Mutating a nanobody against an aromatic compound catabolic protein from Loigolactobacillus

Target, the Loigolactobacillus aromatic compound catabolic protein (possibly a single domain of it): MNLIEFLGIETVKQTAEQVVLRLPVTDQLKQPFGLVHGGINAVLAETAASLGANESARAWHKIAVGVDLEVHHLRAVQAGVLEATATPIHAGKTVQAWQVELTETTKQVVTASATVTLLLQKQARV

Starting nanobody, numbered sequentially along the chain: EVQLVESGGGVVQPGGSLRLSCAASGSIADTFLMAWYRQAPGKQRELVALIFSSGRIFSADSVKGRFTISRVNAKDTVYLQMNSLRPEDTALYYCYMDQFVDGRTVVYWGQGTLVTVSS

Predicted complex (target, then binder):
């Protein structure tokens, strides 16, 4: 069971132009005081951007590897469903940059924002 | 526009069972996520159970093993089977649904159905 399956992340959309992920707020995501751990925002942002970058990287026989992640945690979350929406800022053949907006969908409020930088590397032959 | 109408709430003794229903005015076959939330007096609304279009289910730890969510697309209905009810399950129960349309999430809430578990 990989991390995505373990946490319960579901993919709504996955294209080179947009990735949308959903993650129900369950108790396993919470830090000791009952708020969703801030690191969950980072996992969602990295995952969403990586999936999107790899959609175009595959066509170039490359894989996208994350090299930088910056997250601004804007609102604490206690309940509901988290949604990450990733869109490209720059989708080059060597470097891609993606922005990710995180919302809590039951209240439709923005809870975090992120930028992810990825390097596209050639896949090993064989 | 989709409207959600809950039913099946009522008064029940501890240890009893109830089945909540949520009828949608439109087809639920295209929904991505359907859920039940609850809100007790003076508390924040919390997730009880949800089901994705993939069939994947999540339940709050407080109800795991006691409550089961299900959906029947042919009837445009989502259900919550509530067993082994406890006084702390007393709350207003809300049906929630979302759809992904034209690159955006659209959400719907029902008006709620009251469940009272008297000790």

All structures and binding outcomes here are computer predictions, and none has been measured.

Round 1. L33M changes a CDR1 leucine that only grazes the target's R22. Following the mutation, the complex shows improved predicted binding, and this design becomes the current lead. M33 packs against the target's V81, while the binder's D61 stops packing on the target's D27. Methionine is longer and more flexible than leucine, which may let it reach a nonpolar surface without crowding its neighbors.

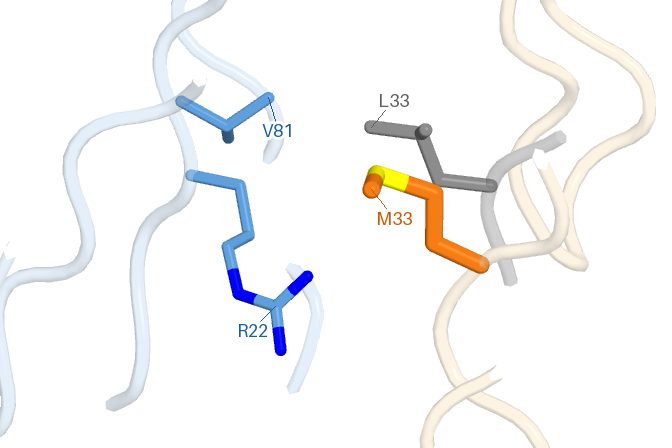
L33M beside the target's R22 and V81, with the old side chain in gray, the new one in orange and target residues in blue. The close-ups each come from a single predicted structure, whose polar contacts are dashed; the text counts only contacts that most of the models share.

Round 2. V107G removes a CDR3 side chain that rests against the target's Q108. Bearing this substitution, the binder is predicted to bind more strongly, so G107 is carried forward. The glycine makes no stable contact, but the binder's F58 picks up packing on the target's T26. The valine contact was evidently dispensable, and a more flexible backbone may help CDR3 settle.

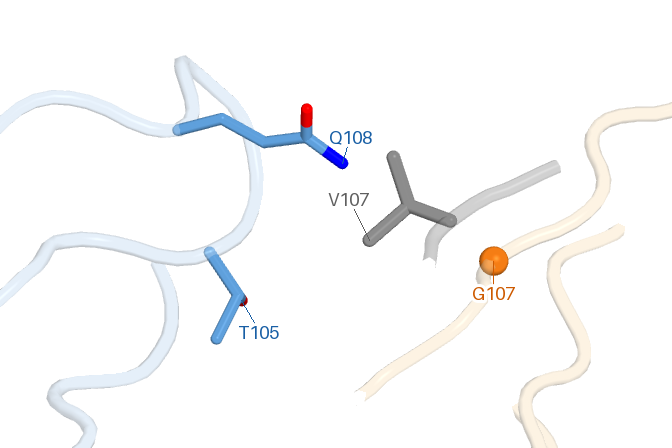
V107G with the target's T105 and Q108.

Round 3. T31N alters a CDR1 residue that has no lasting contact with the target. Introduced into the current lead, it produces a gain in predicted binding and is kept. N31 makes no lasting contact either, so the contacts do not explain the gain.

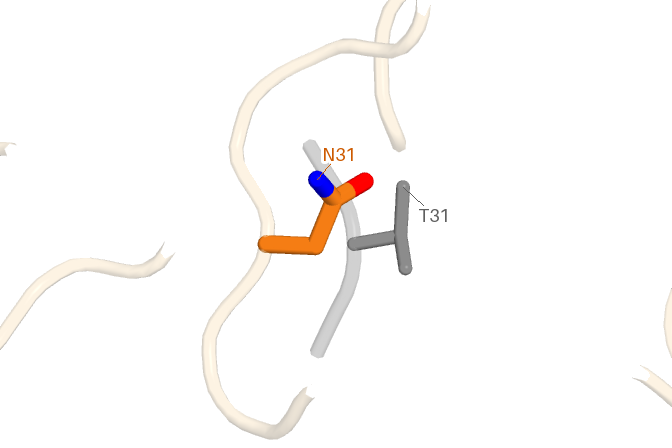
T31N, with no target residue near enough to be drawn.

Round 4. F52I replaces a CDR2 ring that lies across the target's strand residues E10, R22 and P24. Predicted engagement is greatly reduced, and the current lead stands. I52 keeps only E10, and the binder shifts its pose. Its M33 now reaches the target's P24 and its S53 hydrogen-bonds to E10, but F32 leaves the target's R22, and S54 and R56 lose hydrogen bonds to the target's E10 and G8, respectively. A flat ring can cover a proline and the long stems of charged side chains together, which a compact, branched isoleucine probably cannot.

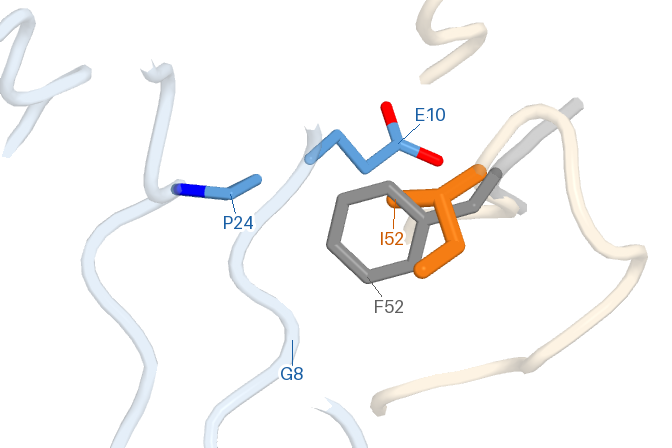
F52I with the target's G8, E10 and P24, the old binder overlaid on the new pose.

Round 5. F32W enlarges a CDR1 ring that packs on the target's V12, V20 and R22. The thing to know is that it weakens the modelled interaction, so F32 stays. W32 holds on to both valines but trades R22 for the target's K13. The larger ring likely cannot sit where phenylalanine does, against the arginine.

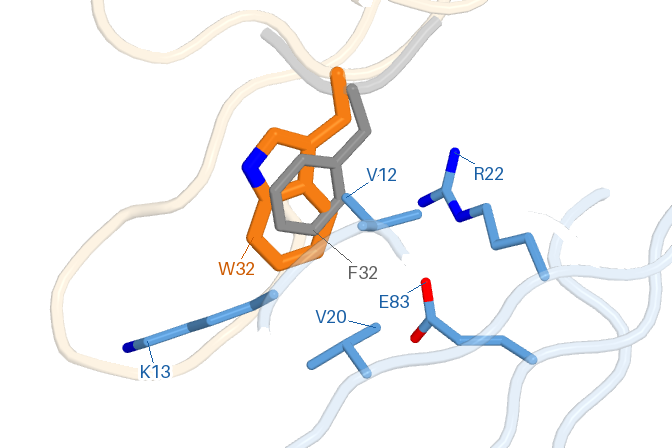
F32W among the target's V12, K13, V20, R22 and E83.

Round 6. R56H swaps a CDR2 arginine that forms a salt bridge with the target's E10, packs on its G8 and hydrogen-bonds to the G8 backbone. The predicted binding call is essentially no change, and the lead keeps R56. H56 hydrogen-bonds to E10 and packs against it, without reaching G8. This suggests that a ring bearing a hydrogen-bond donor can stand in for the salt bridge.

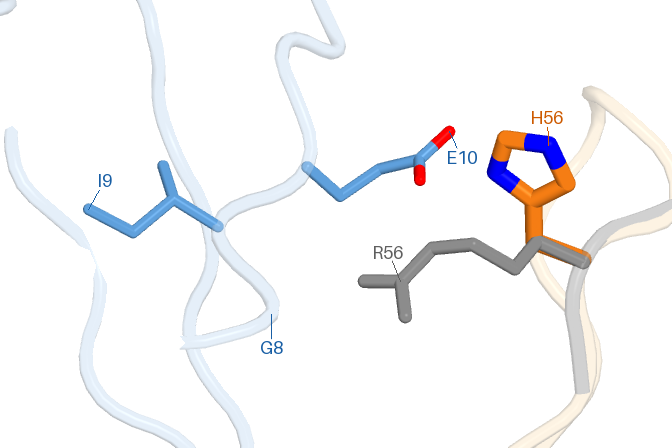
R56H next to the target's G8, I9 and E10.

Round 7. F100Y adds a hydroxyl to a CDR3 ring that sits against the target's K13, Q18 and V20. With this mutation the complex shows impaired predicted binding, and it is dropped. Y100 hydrogen-bonds to K13 and Q18 but packs only on K13. Those polar groups can already bond to water, so the new bonds may add little while drawing the ring away from nonpolar surface.

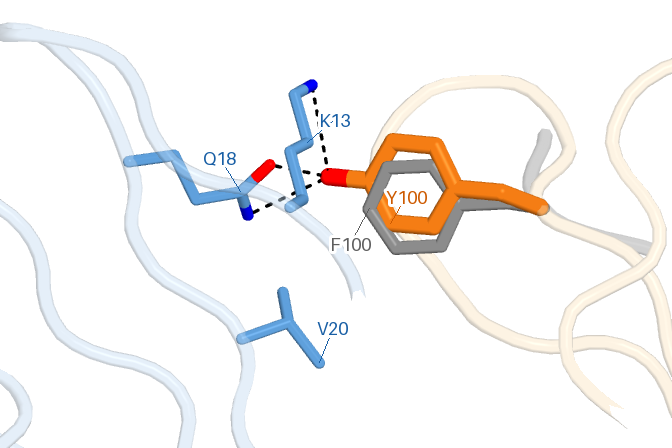
F100Y with the target's K13, Q18 and V20.

Round 8. G103I puts a side chain on a CDR3 glycine whose backbone hydrogen-bonds to the target's Q18. The resulting binder is predicted to bind far less strongly, and G103 is retained. The model finds no reliable placement for it, so there are no new contacts to interpret. Glycine allows backbone angles that a β-branched residue resists, and the loop may need them, or may simply lack room.

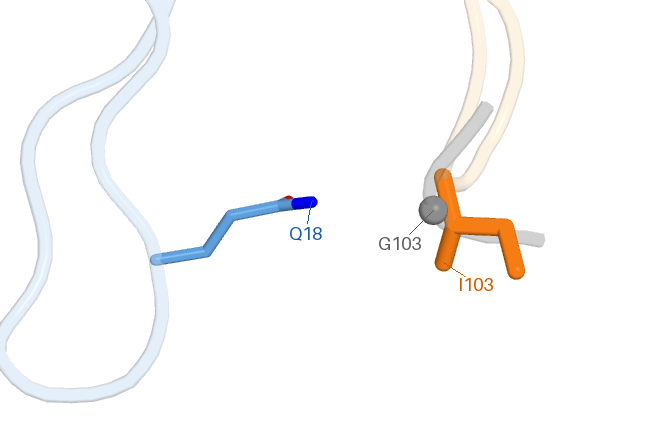
G103I near the target's Q18.

Round 9. F52W returns to the CDR2 phenylalanine spanning the target's E10, R22 and P24. Placed in the current lead, it produces a loss in predicted binding and is set aside. W52 keeps all three contacts and adds the target's V12, but the binder's R56 loses both its packing and its hydrogen bond at the target's G8. The extra bulk may disturb the rest of CDR2. Together with F52I, this points to a site sized for phenylalanine.

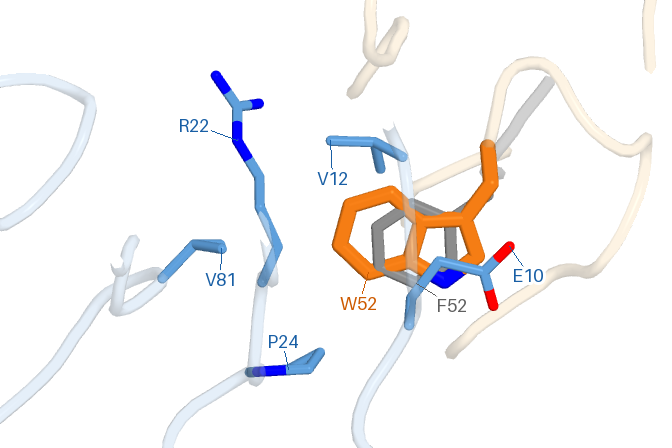
F52W among the target's E10, V12, R22, P24 and V81.

Round 10. R56N shortens and neutralizes the arginine that links the target's E10 and G8. Modelled engagement is reduced relative to the lead, which keeps its arginine. N56 hydrogen-bonds to E10 and packs on it, and the binder's F100 gains the target's V12. Histidine made the same E10 contacts at no evident cost, so the contacts alone do not account for this loss. Asparagine's smaller surface is one possible cause.

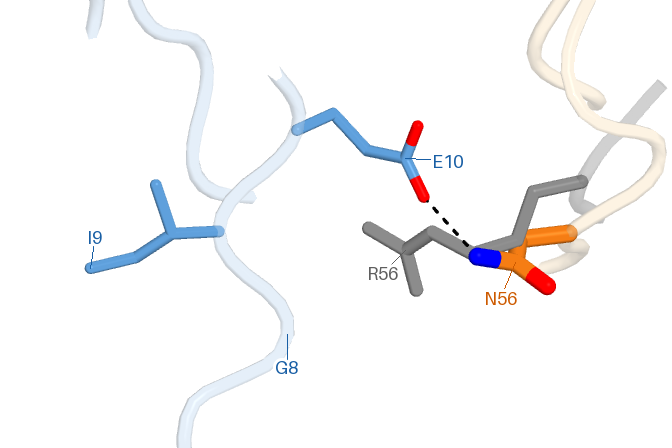
R56N next to the target's G8, I9 and E10.

Round 11. F58H changes a CDR2 ring that packs on the target's P24 and T26. What matters here is that the predicted interaction weakens, so F58 remains. H58 touches the same two residues, and the binder's F32 adds the target's T11. With the partners unchanged, the likely difference is chemical, since a smaller, more polar ring is a poorer cover for proline.

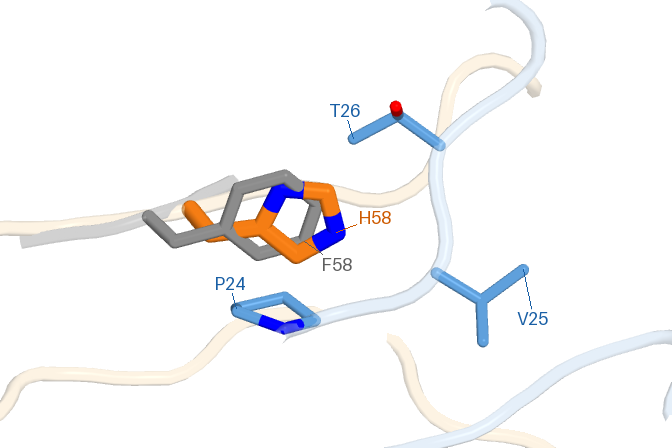
F58H with the target's P24, V25 and T26.

Round 12. F58L puts an aliphatic side chain in place of that same ring on the target's P24 and T26. The call is a large loss in predicted binding, and the lead is unchanged. L58 makes no stable contact and the pose moves, with the binder's F52 losing the target's R22 and its F100 gaining V12. Histidine preserved the contacts and cost less, which suggests that a flat ring matters more here than hydrophobicity alone.

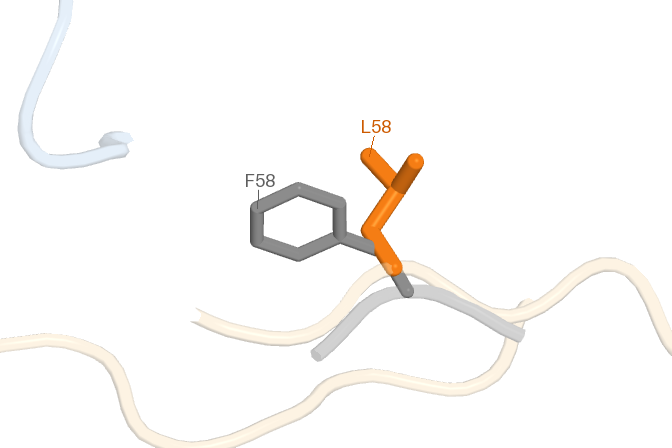
F58L, with the old binder overlaid on the new pose and no target residue close enough to show.

Round 13. Y96T trims a tyrosine at the base of CDR3 that only brushes the target's T105. After this mutation the complex shows improved predicted binding, making it the current lead. T96 has no steady contact itself. Elsewhere, the binder's R56 gains a hydrogen bond to the target's I9 backbone, its F100 packs on V12, and its own T105 packs on the target's E83. Packing of M33 on the target's V81 and of R56 on G8 is lost. Removing a bulky, little-used ring may let the binder seat itself better.

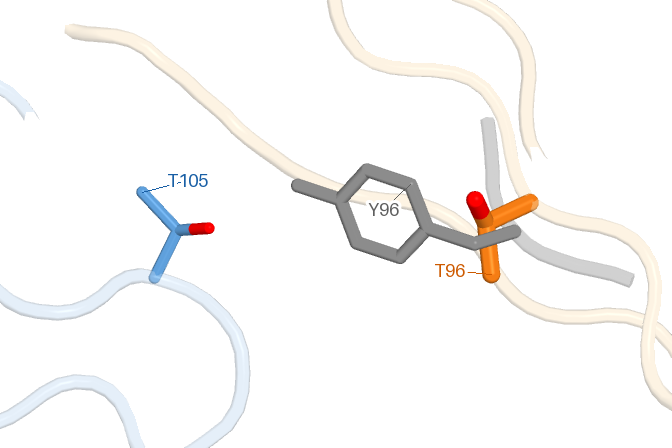
Y96T near the target's T105.

Round 14. M33Y changes the CDR1 methionine, which by now makes only glancing contact with the target's R22. Carrying tyrosine here, the binder is predicted to bind much less strongly, so M33 stays. No dependable pose emerges, leaving the cause uncertain. Leucine and methionine both fit, so the position may be too tight for a rigid aromatic ring.

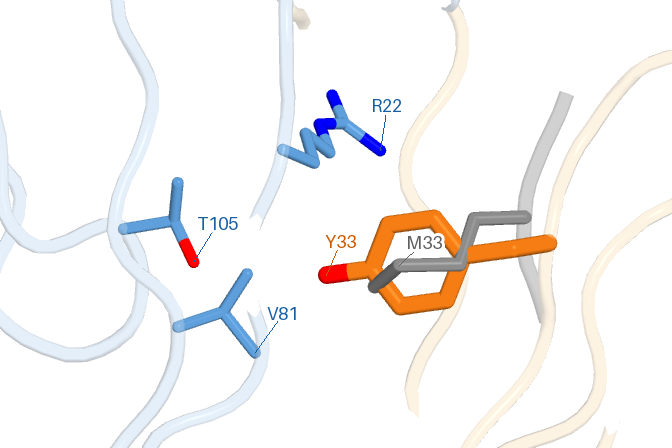
M33Y with the target's R22, V81 and T105.

Round 15. R56K replaces the arginine that now hydrogen-bonds to the target's G8 and I9 backbone and pairs with E10. In the current lead it produces no appreciable change in predicted binding, and R56 is kept. K56 preserves the salt bridge but neither backbone bond. Those bonds therefore seem to contribute little, in line with the histidine result.

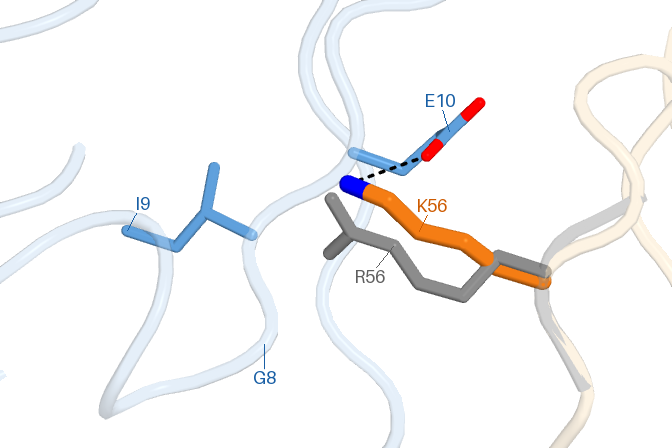
R56K next to the target's G8, I9 and E10.

Round 16. F100L exchanges the CDR3 ring that now packs on the target's V12, K13 and V20. Predicted engagement is comparable to that of the lead, which keeps F100. L100 still packs on V12 and K13, though not on V20. Given the loss with tyrosine, nonpolar character appears to count for more here than aromaticity.

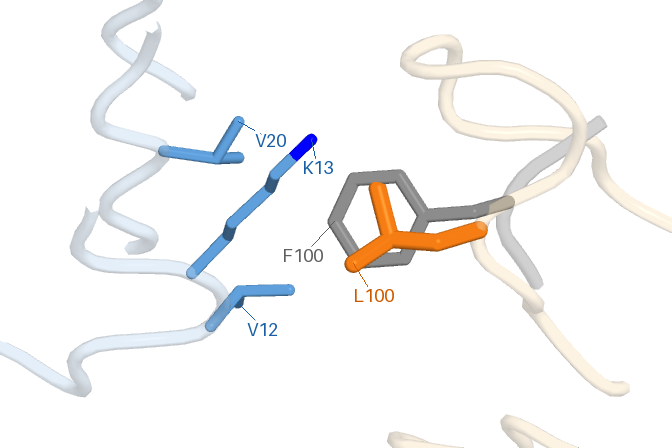
F100L with the target's V12, K13 and V20.

The best design overall is the round 13 lead, T31N/L33M/Y96T/V107G. It is predicted to bind far better than the starting nanobody, and its interface is modelled with confidence.

Final sequence: EVQLVESGGGVVQPGGSLRLSCAASGSIADNFMMAWYRQAPGKQRELVALIFSSGRIFSADSVKGRFTISRVNAKDTVYLQMNSLRPEDTALYYCTMDQFVDGRTVGYWGQGTLVTVSS

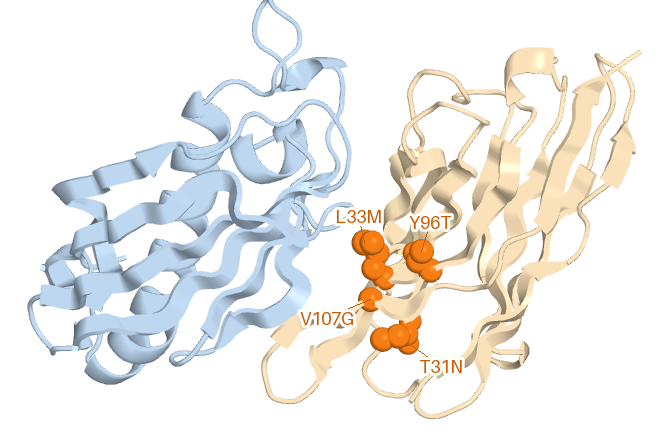
The whole final complex, with the target in pale blue, the binder in pale orange and the side chains that differ from the start as orange spheres.

The predictions favor a binder that covers the target's strand surface with nonpolar side chains of the right size. Phenylalanine is preferred at binder position 52 (on the target's E10, R22 and P24), at 58 (on P24) and at 32 (on V12 and R22). Position 100, by the target's V12 and K13, accepts phenylalanine or leucine. Opposite the target's E10, position 56 does about equally well with arginine, lysine or histidine, and position 103 is best left as the glycine that bonds to the target's Q18. The final model also pairs the binder's D98 with the target's R22, S54 with E10, T105 with E83 and Y37 with T106, though none of these was mutated.

The predicted gains come from the margins of this interface, with methionine at binder position 33, asparagine at 31 and smaller residues at 96 and 107. The models argue against tryptophan at 32 or 52, tyrosine at 100, asparagine at 56 and histidine at 58. The largest predicted losses follow from putting a branched aliphatic residue in place of the ring at 52 or 58, or from adding bulk at 33 or 103.